Q: The target is the bacterial phosphohistidine phosphatase SixA.

Target sequence: MRHAKSSWDDPRLDDFDRPLAPRGRRAAPLMGREIARRGWLPEQVMVSAARRAWQTWRLVASVLEQEETAAKPEEALYMASPETLVEALRRSGGHAQSILLVGHNPGLETFAGRLCGAGSDEDAKEALLDKFPTAAVARFEIEAGWAELDFGAGRLTHFLRPKDFS

Starting binder: QRYYLDLSFLDEIFGDDYTVLEKRFSPKRGSLSVLVEHEGEKYVAVAALQEDEDGPYFVLKDVENLDEDD

Co-folded model of the target and the binder:
């Protein structure tokens, strides 16, 4: 999942500390409801420590009734490369049956595009490769264990955008 | 990808049709955030300051359209 739309309103804030904009605070729970409708409840959550990413997860978690899910803000996911994202999943995925990752472009969209492998939904893949907007969710099925995760190992099943449900 | 220690990474993102509205540098984070207007919409581009044996350079880390509906 990409973090929801952020605000530039406070000139005293570093990029790391920029909060969600009002539109982002509306989009995050909208996408949380779509995750809930499909039963995609994450067993593990990996979230960037950037304020906008953490706020996105907190709003999604509230809709999923998962505020008690152990998720920690991870600075290593802030501005992470595709390679850093793969390595984080390999290191931290363990035996989790499902993981929600909340991160940033361009690293996140490049990771998602390169993760697409055999059997990926072609319409979803085309949409993902065209644009990965704020609050969008790319859903993959992965046969490999997390420790063996590599690019091309994912089957993209869905690509959900806020505008699809407005 | 690596860029010169200037704003040339904006040319890769926006071409030659953009206006820099504001810049913010974070010494603590080693990051440059730039507010840009391109085709009537506002964007934030974030570059991280890196250094190797050849000297300092920027790596593009984030681009967000602040105005576009999701």
């Amino acid at each position: 999942m990409r973090h929801a739309k952020s605000s530039w309103d406070d000139p005293r804030l570093d990029d790391f500390d920029r909060p969600l904009a009002p539109r982002g605070r509306r989009a995050a729970p909208l996408m949380g409801r779509e995750i809930a409708r499909r039963g995609w409840l994450p067993e593990q959550v990996m979230v960037s420590a950037a304020r906008r990413a953490w706020q996105t997860w907190r709003l999604v978690a509230s809709v999923l009734e998962q505020e008690e899910t152990a998720a920690k803000p991870e600075e290593a996911l802030y501005m992470a490369s595709p390679e850093t994202l793969v390595e984080a999943l390999r290191r931290s995925g363990g035996h989790a049956q499902s993981i929600l990752l909340v991160g940033h472009n361009p690293g996140l969209e490049t990771f998602a595009g390169r993760l697409c492998g055999a059997g990926s939904d072609e319409d979803a893949k085309e949409a993902l490769l065209d644009k990965f907007p704020t609050a969008a969710v790319a859903r993959f099925e992965i046969e490999a264990g997390w420790a063996e995760l590599d690019f091309g190992a994912g089957r993209l099943t869905h690509f959900l955008r806020p505008k699809d449900f407005s | 990808q690596r860029y010169y220690l200037d704003l040339s990474f904006l040319d890769e993102i926006f071409g030659d049709d953009y206006t820099v509205l504001e810049k913010r540098f974070s010494p603590k984070r080693g990051s440059l955030s730039v507010l840009v207007e391109h085709e009537g919409e506002k964007y934030v581009a974030v570059a991280a300051l890196q250094e190797d044996e050849d000297g300092p350079y920027f790596v593009l880390k984030d681009v967000e359209n602040l105005d576009e509906d999701d």

A: All structures and binding outcomes discussed here are computed, not measured.

Q: The binder's S31 has no steady contact with the target, and its L60 only grazes the target's P106. With S31->T/L60->F, would the complex be more or less stable?

A: Much more stable, by prediction, so this variant becomes the current lead. F60 rests against P106, while T31 brushes the target's Y78 and M79. Binder residues V46 and D62 also settle against M79. An aromatic ring suits the face of a proline, which may explain the gain, though either mutation could contribute.

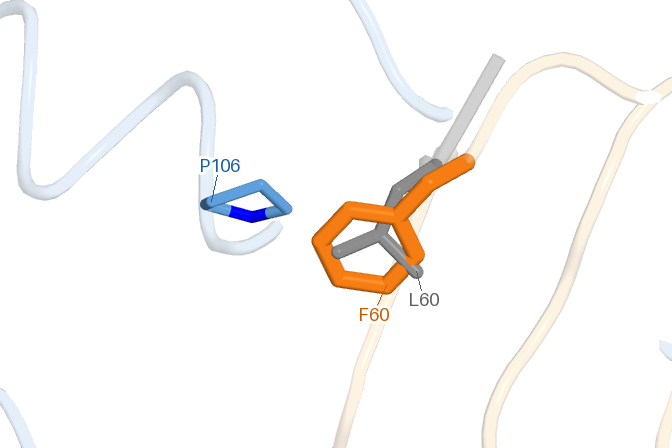
Binder mutation L60->F beside P106, with the old side chain gray, the new one orange and the target's residues blue. Each close-up shows one of several predicted models, with close polar atoms joined by dashes; a bond that most other predictions lack is treated as absent in the text.

Q: The binder's E64 hydrogen-bonds to the target's S6, touches T134 and forms a salt bridge with R18. Its E68 pairs with the target's K131 and bonds to K5 through the backbone. Does E64->T/E68->S improve binding?

A: No, predicted binding is far worse, and the binder has no reliable placement. Both mutations replace a long acid with a short neutral group, probably a poor match for this positively charged region.

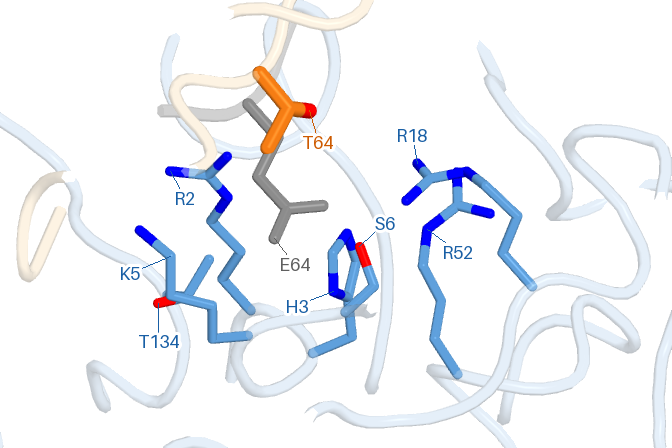
Binder mutation E64->T, with target residues including S6, R18 and T134.

Q: The binder's R29 lies against the target's F16 and pairs with E75, while its L35 touches the target's W8. R29->Y/L35->W: keep or toss?

A: Toss; modelled binding worsens sharply, leaving no trustworthy arrangement of the complex. Tyrosine cannot replace the salt bridge, and tryptophan may be too bulky beside W8. Either could be responsible.

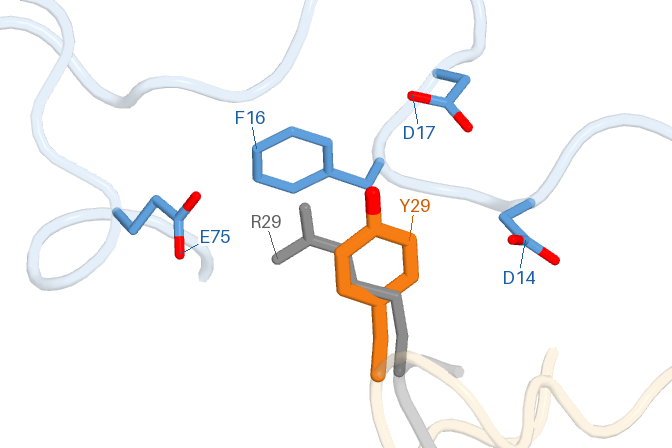
Binder mutation R29->Y near the target's F16 and E75.

Q: The binder's S26 hydrogen-bonds to the target's D14, and its E68 holds K5 and K131. Would S26->H/E68->F be a gain or a loss?

A: A large predicted loss. H26 still touches D14 but bonds to the backbone of the target's L13 instead. F68 only skims the target's K5, R23 and K131, and the binder's D70 loses its links to K5 and T134. The rings seem to disrupt polar contacts while adding little packing.

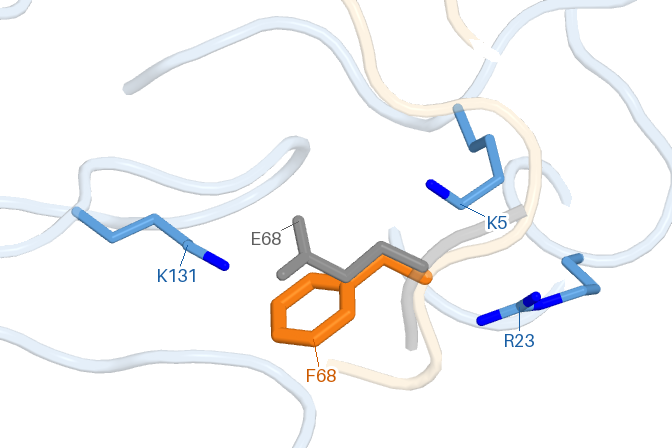
Binder mutation E68->F among the target's K5, R23 and K131.

Q: The binder's E22 touches and hydrogen-bonds to the target's W8, and its D67 bonds through the backbone to the target's R23. Would E22->S/D67->E strengthen the grip?

A: No, computed binding stays roughly where it was, and the current lead stands. S22 touches W8 without the hydrogen bond, and E67 keeps the backbone link. The binder's R24 shifts from the target's W8 and D10 toward R12 and D14, which may compensate.

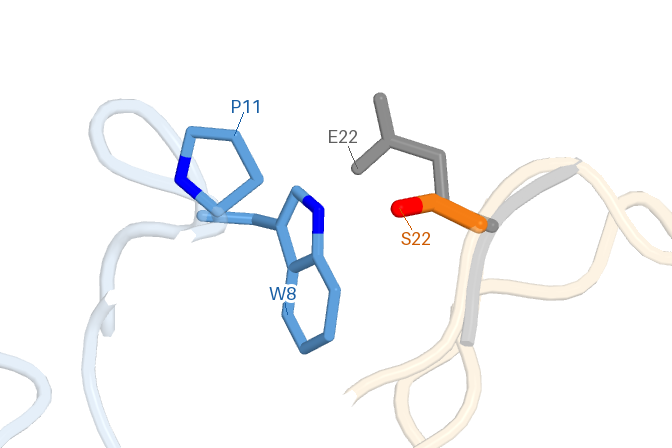
Binder mutation E22->S near the target's W8 and P11.

Q: The binder's D62 pairs with the target's R52 and touches M79, but sits near the like-charged D15. Its V63 makes a backbone bond to the target's R2. Would D62->E/V63->I make the complex more or less stable?

A: More stable in the prediction, giving a new lead. E62 keeps those neighbours and adds hydrogen bonds to the target's H3 and H104, presumably through its longer reach. I63 retains the R2 bond and gains a backbone bond with the target's N105. The two mutations' shares cannot be separated.

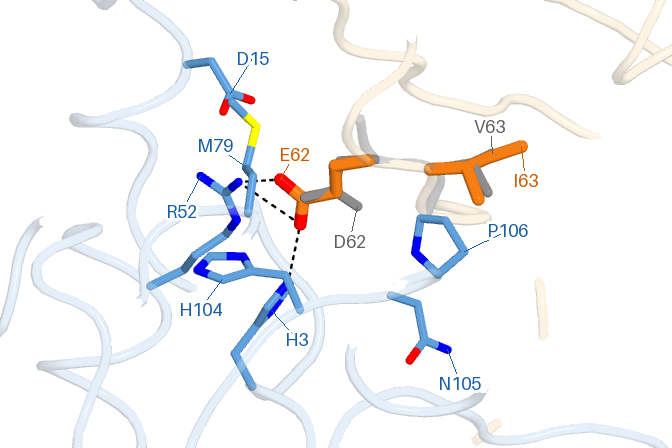
Binder mutations D62->E/V63->I, with target residues including H3, R52, H104 and N105.

Q: The binder's E22 bonds to the target's W8, and its I63 now links to R2 and N105. Does E22->R/I63->P make it bind better?

A: No, it is expected to bind far worse. R22 contacts the target's W8 and P11, but P63 has no lasting contact. Proline lacks a backbone NH and distorts strands, making it the likelier cause. The binder's R24 also shifts, but a similar shift accompanied E22->S/D67->E without harm.

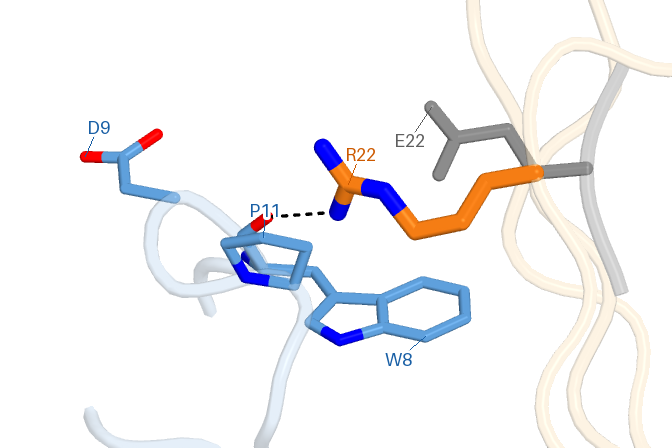
Binder mutation E22->R near the target's W8, D9 and P11.

Q: The binder's F60 rests on the target's P106, and its D67 has that backbone bond to R23. Keep or toss F60->A/D67->F?

A: Toss; predicted binding falls steeply. F67 preserves the backbone bond, but A60 no longer reaches the target, and the binder's I63 loses its bond with N105. Removing the ring plausibly loosens this part of the strand, although losing the acid at 67 may also matter.

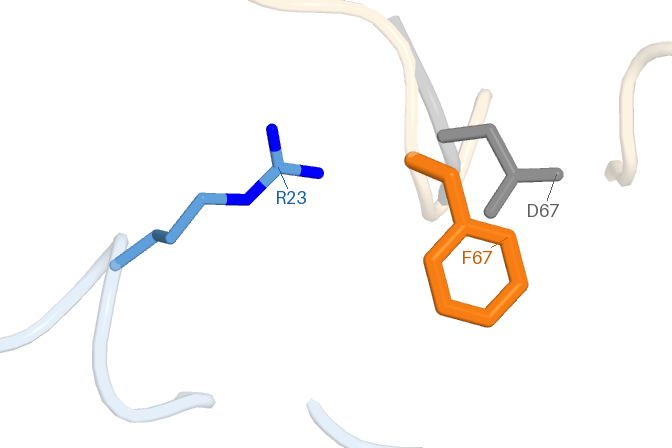
Binder mutation D67->F beside the target's R23.

Q: Again the binder's F60 starts against P106, while its E62 engages the target's H3, H104, R52 and M79. Is F60->M/E62->I a gain or a loss?

A: Neither, as modelled, so it is not carried forward. M60 still contacts P106. I62 gives up the hydrogen bonds and salt bridge but nestles against the target's Y78, M79 and H104. Nonpolar packing and relief from repulsion by the target's D15 may balance the losses.

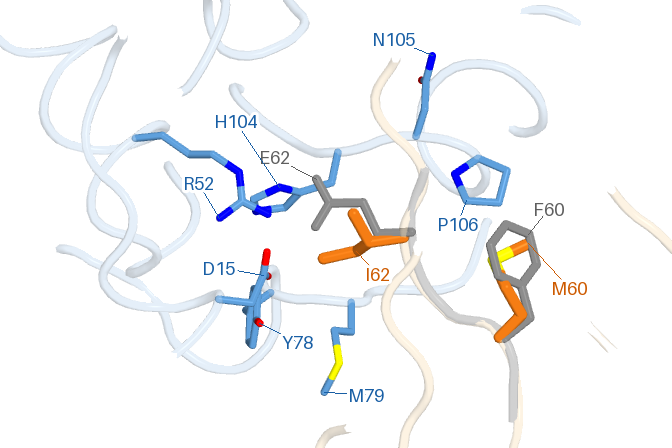
Binder mutations F60->M/E62->I, with target residues including Y78, M79, H104 and P106.

Q: The binder's L66 bonds through its backbone to the target's R23, and its E68 holds K5 and K131. Would L66->R/E68->D tighten the grip?

A: No, the computed grip is much weaker, with no dependable binding position. Arginine brings positive charge toward an already positive patch, and aspartate shortens the acid's reach. Both are possible causes.

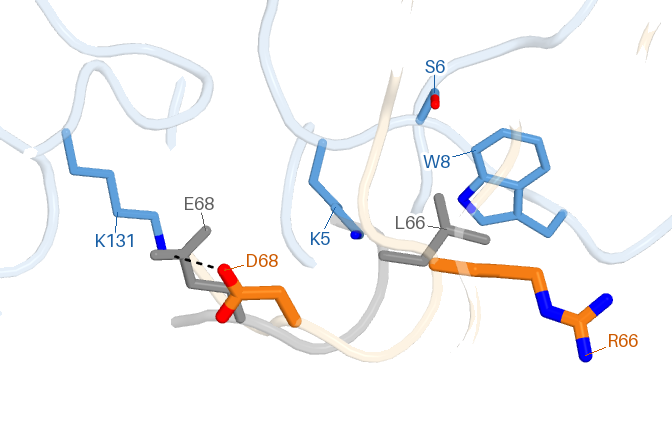
Binder mutations L66->R/E68->D near the target's K5, S6, W8 and K131.

Q: The binder's E64 engages the target's S6, R18 and T134, and its E68 pairs with K131. With E64->T/E68->D, is the complex more or less stable?

A: Far less stable, the prediction says, and the binder's placement is again uncertain. Keeping an acid at 68 does not rescue T64. That suggests E64 is an anchor, but D68 also appears in the previous weakened variant and could be harmful itself.

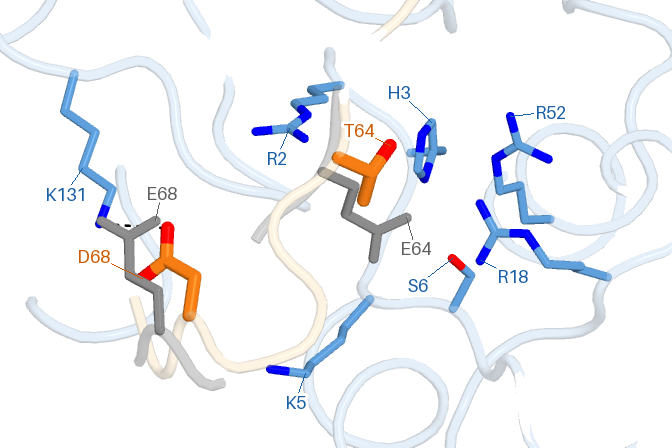
Binder mutations E64->T/E68->D, with target residues including S6, R18 and K131.

Q: The binder's S33 touches the target's W8, and its V46 touches D15 and M79. Does S33->V/V46->M help binding?

A: No, modelled binding drops a long way. V33 touches W8 and D15, M46 keeps only M79, and the binder's S26 stops packing against the target's D14. These modest changes hardly explain so large a drop, though larger side chains may crowd the sheet's binding face.

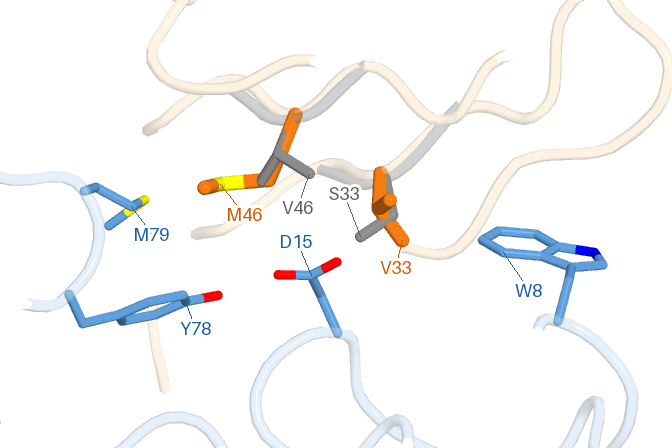
Binder mutations S33->V/V46->M near the target's W8, D15, Y78 and M79.

Q: The binder's L35 sits against the target's W8, and its E68 against K131. L35->W/E68->W: keep or toss?

A: Toss; expected binding is far poorer, and no convincing complex emerges. Both variants containing W35 end this way, hinting at too little room beside W8. However, the other large ring at 68, phenylalanine, also came with a loss.

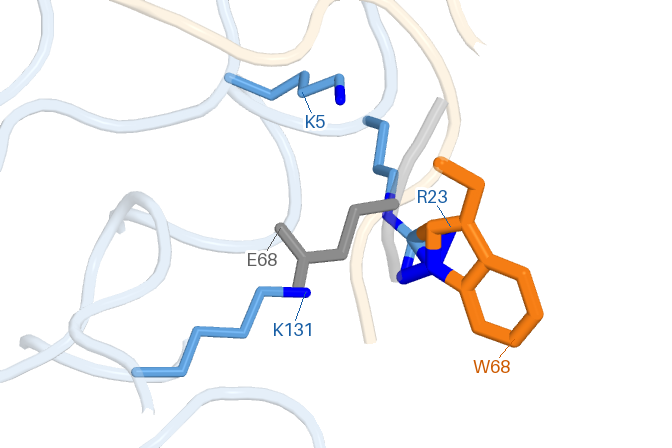
Binder mutation E68->W among the target's K5, R23 and K131.

Q: The binder's K23 makes no steady target contact, while its E68 has the K5 bond and the K131 salt bridge. Would K23->E/E68->P be a gain or a loss?

A: A predicted gain, and this becomes the current lead. The binder's E23 stays out of contact, while P68 leans on the target's R23. The tail rearranges: L66 meets the target's W8, and D67 and D69 engage K5, although L66 and D69 release R23 and D70 releases T134.

The K131 salt bridge therefore seems dispensable. Proline may hold the tail in a useful shape that the other replacements do not favor, and E23 may help through overall charge or the binder's own fold.

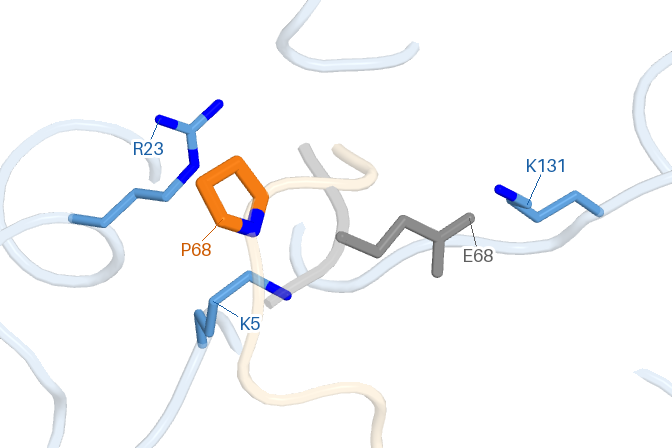
Binder mutation E68->P among the target's K5, R23 and K131.

Q: The binder's F60 contacts the target's P106, and its I63 bonds to R2 and N105. Would F60->L/I63->M strengthen binding?

A: No, it weakens greatly in the prediction. M63 keeps the backbone bonds, but L60 fails to hold P106. The binder's E64 also loses packing on the target's S6, and its D70 lets go of R23. This fits a need for reach at 60, though M63 could share the blame.

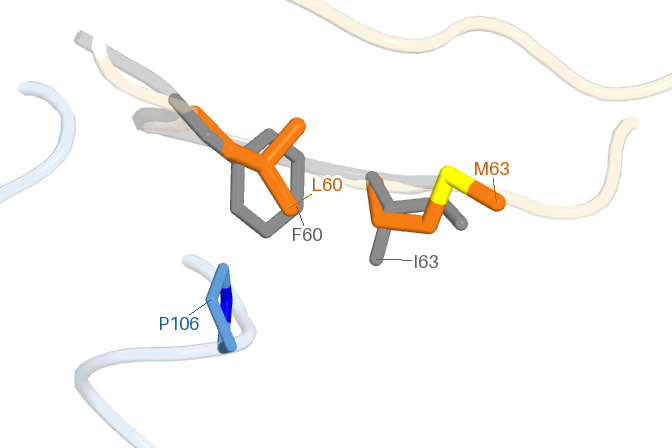
Binder mutations F60->L/I63->M, with the target's P106.

Q: The binder's L66 now rests on the target's W8, and its P68 on R23. Would L66->A/P68->Q leave the complex more or less stable?

A: Much less stable, as computed, with no well-defined placement. Alanine offers W8 little surface, and glutamine frees the backbone, so the tail probably loses both packing and shape.

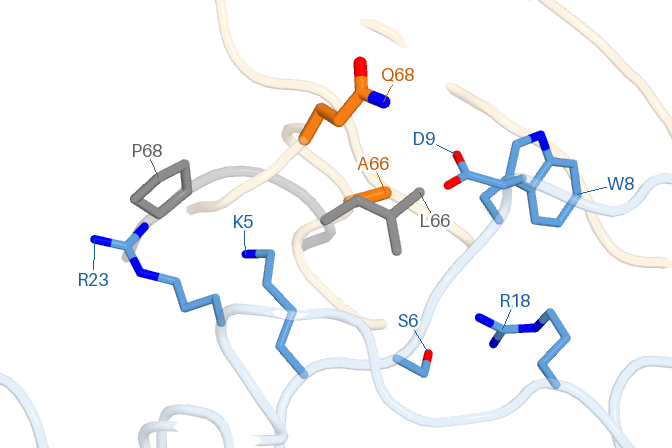
Binder mutations L66->A/P68->Q, with target residues including K5, W8 and R23.

Q: Which design is best overall?

A: The current lead, carrying K23->E/S31->T/L60->F/D62->E/V63->I/E68->P. It is predicted to bind far better than the start, with a confidently modelled interface.

Final binder: QRYYLDLSFLDEIFGDDYTVLEERFSPKRGTLSVLVEHEGEKYVAVAALQEDEDGPYFVFKEIENLDPDD

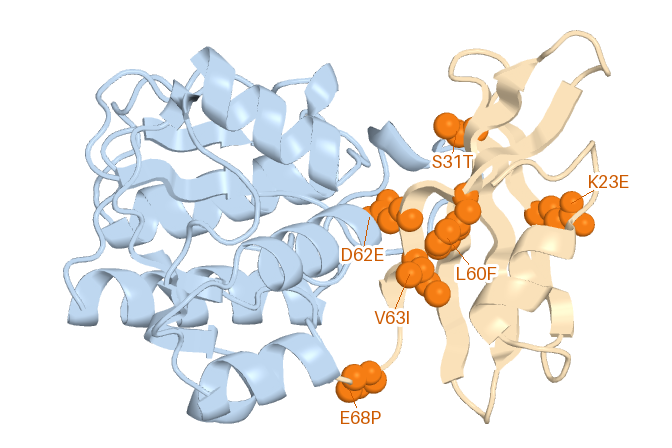
The final complex, with the target pale blue, the binder pale orange and side chains that differ from the start as orange spheres.

Q: What does this target want from a binder?

A: The mutations came in pairs, so single-position preferences are inferences. The predictions favor a binder strand running through 60 to 65, with phenylalanine or perhaps methionine at 60 reaching the target's P106. Position 62 suits glutamate against the target's H3, H104 and R52, though isoleucine seems tolerated. Isoleucine at 63 supports backbone bonds to the target's R2 and N105, and glutamate at 64 serves its S6 and R18.

They also favor surrounding the target's W8 with the binder's R24, S33, L35, V44 and L66, while keeping S26, R29 and V46 against the target's D14, E75 and M79, respectively. The binder's tail does best with proline at 68 and acids nearby for the target's K5 and R23.

The changes to avoid, on these predictions, are alanine or leucine at 60, proline at 63, a short neutral residue at 64, loss of leucine at 66, large rings at 35 or 68, and enlarging 33 and 46 together.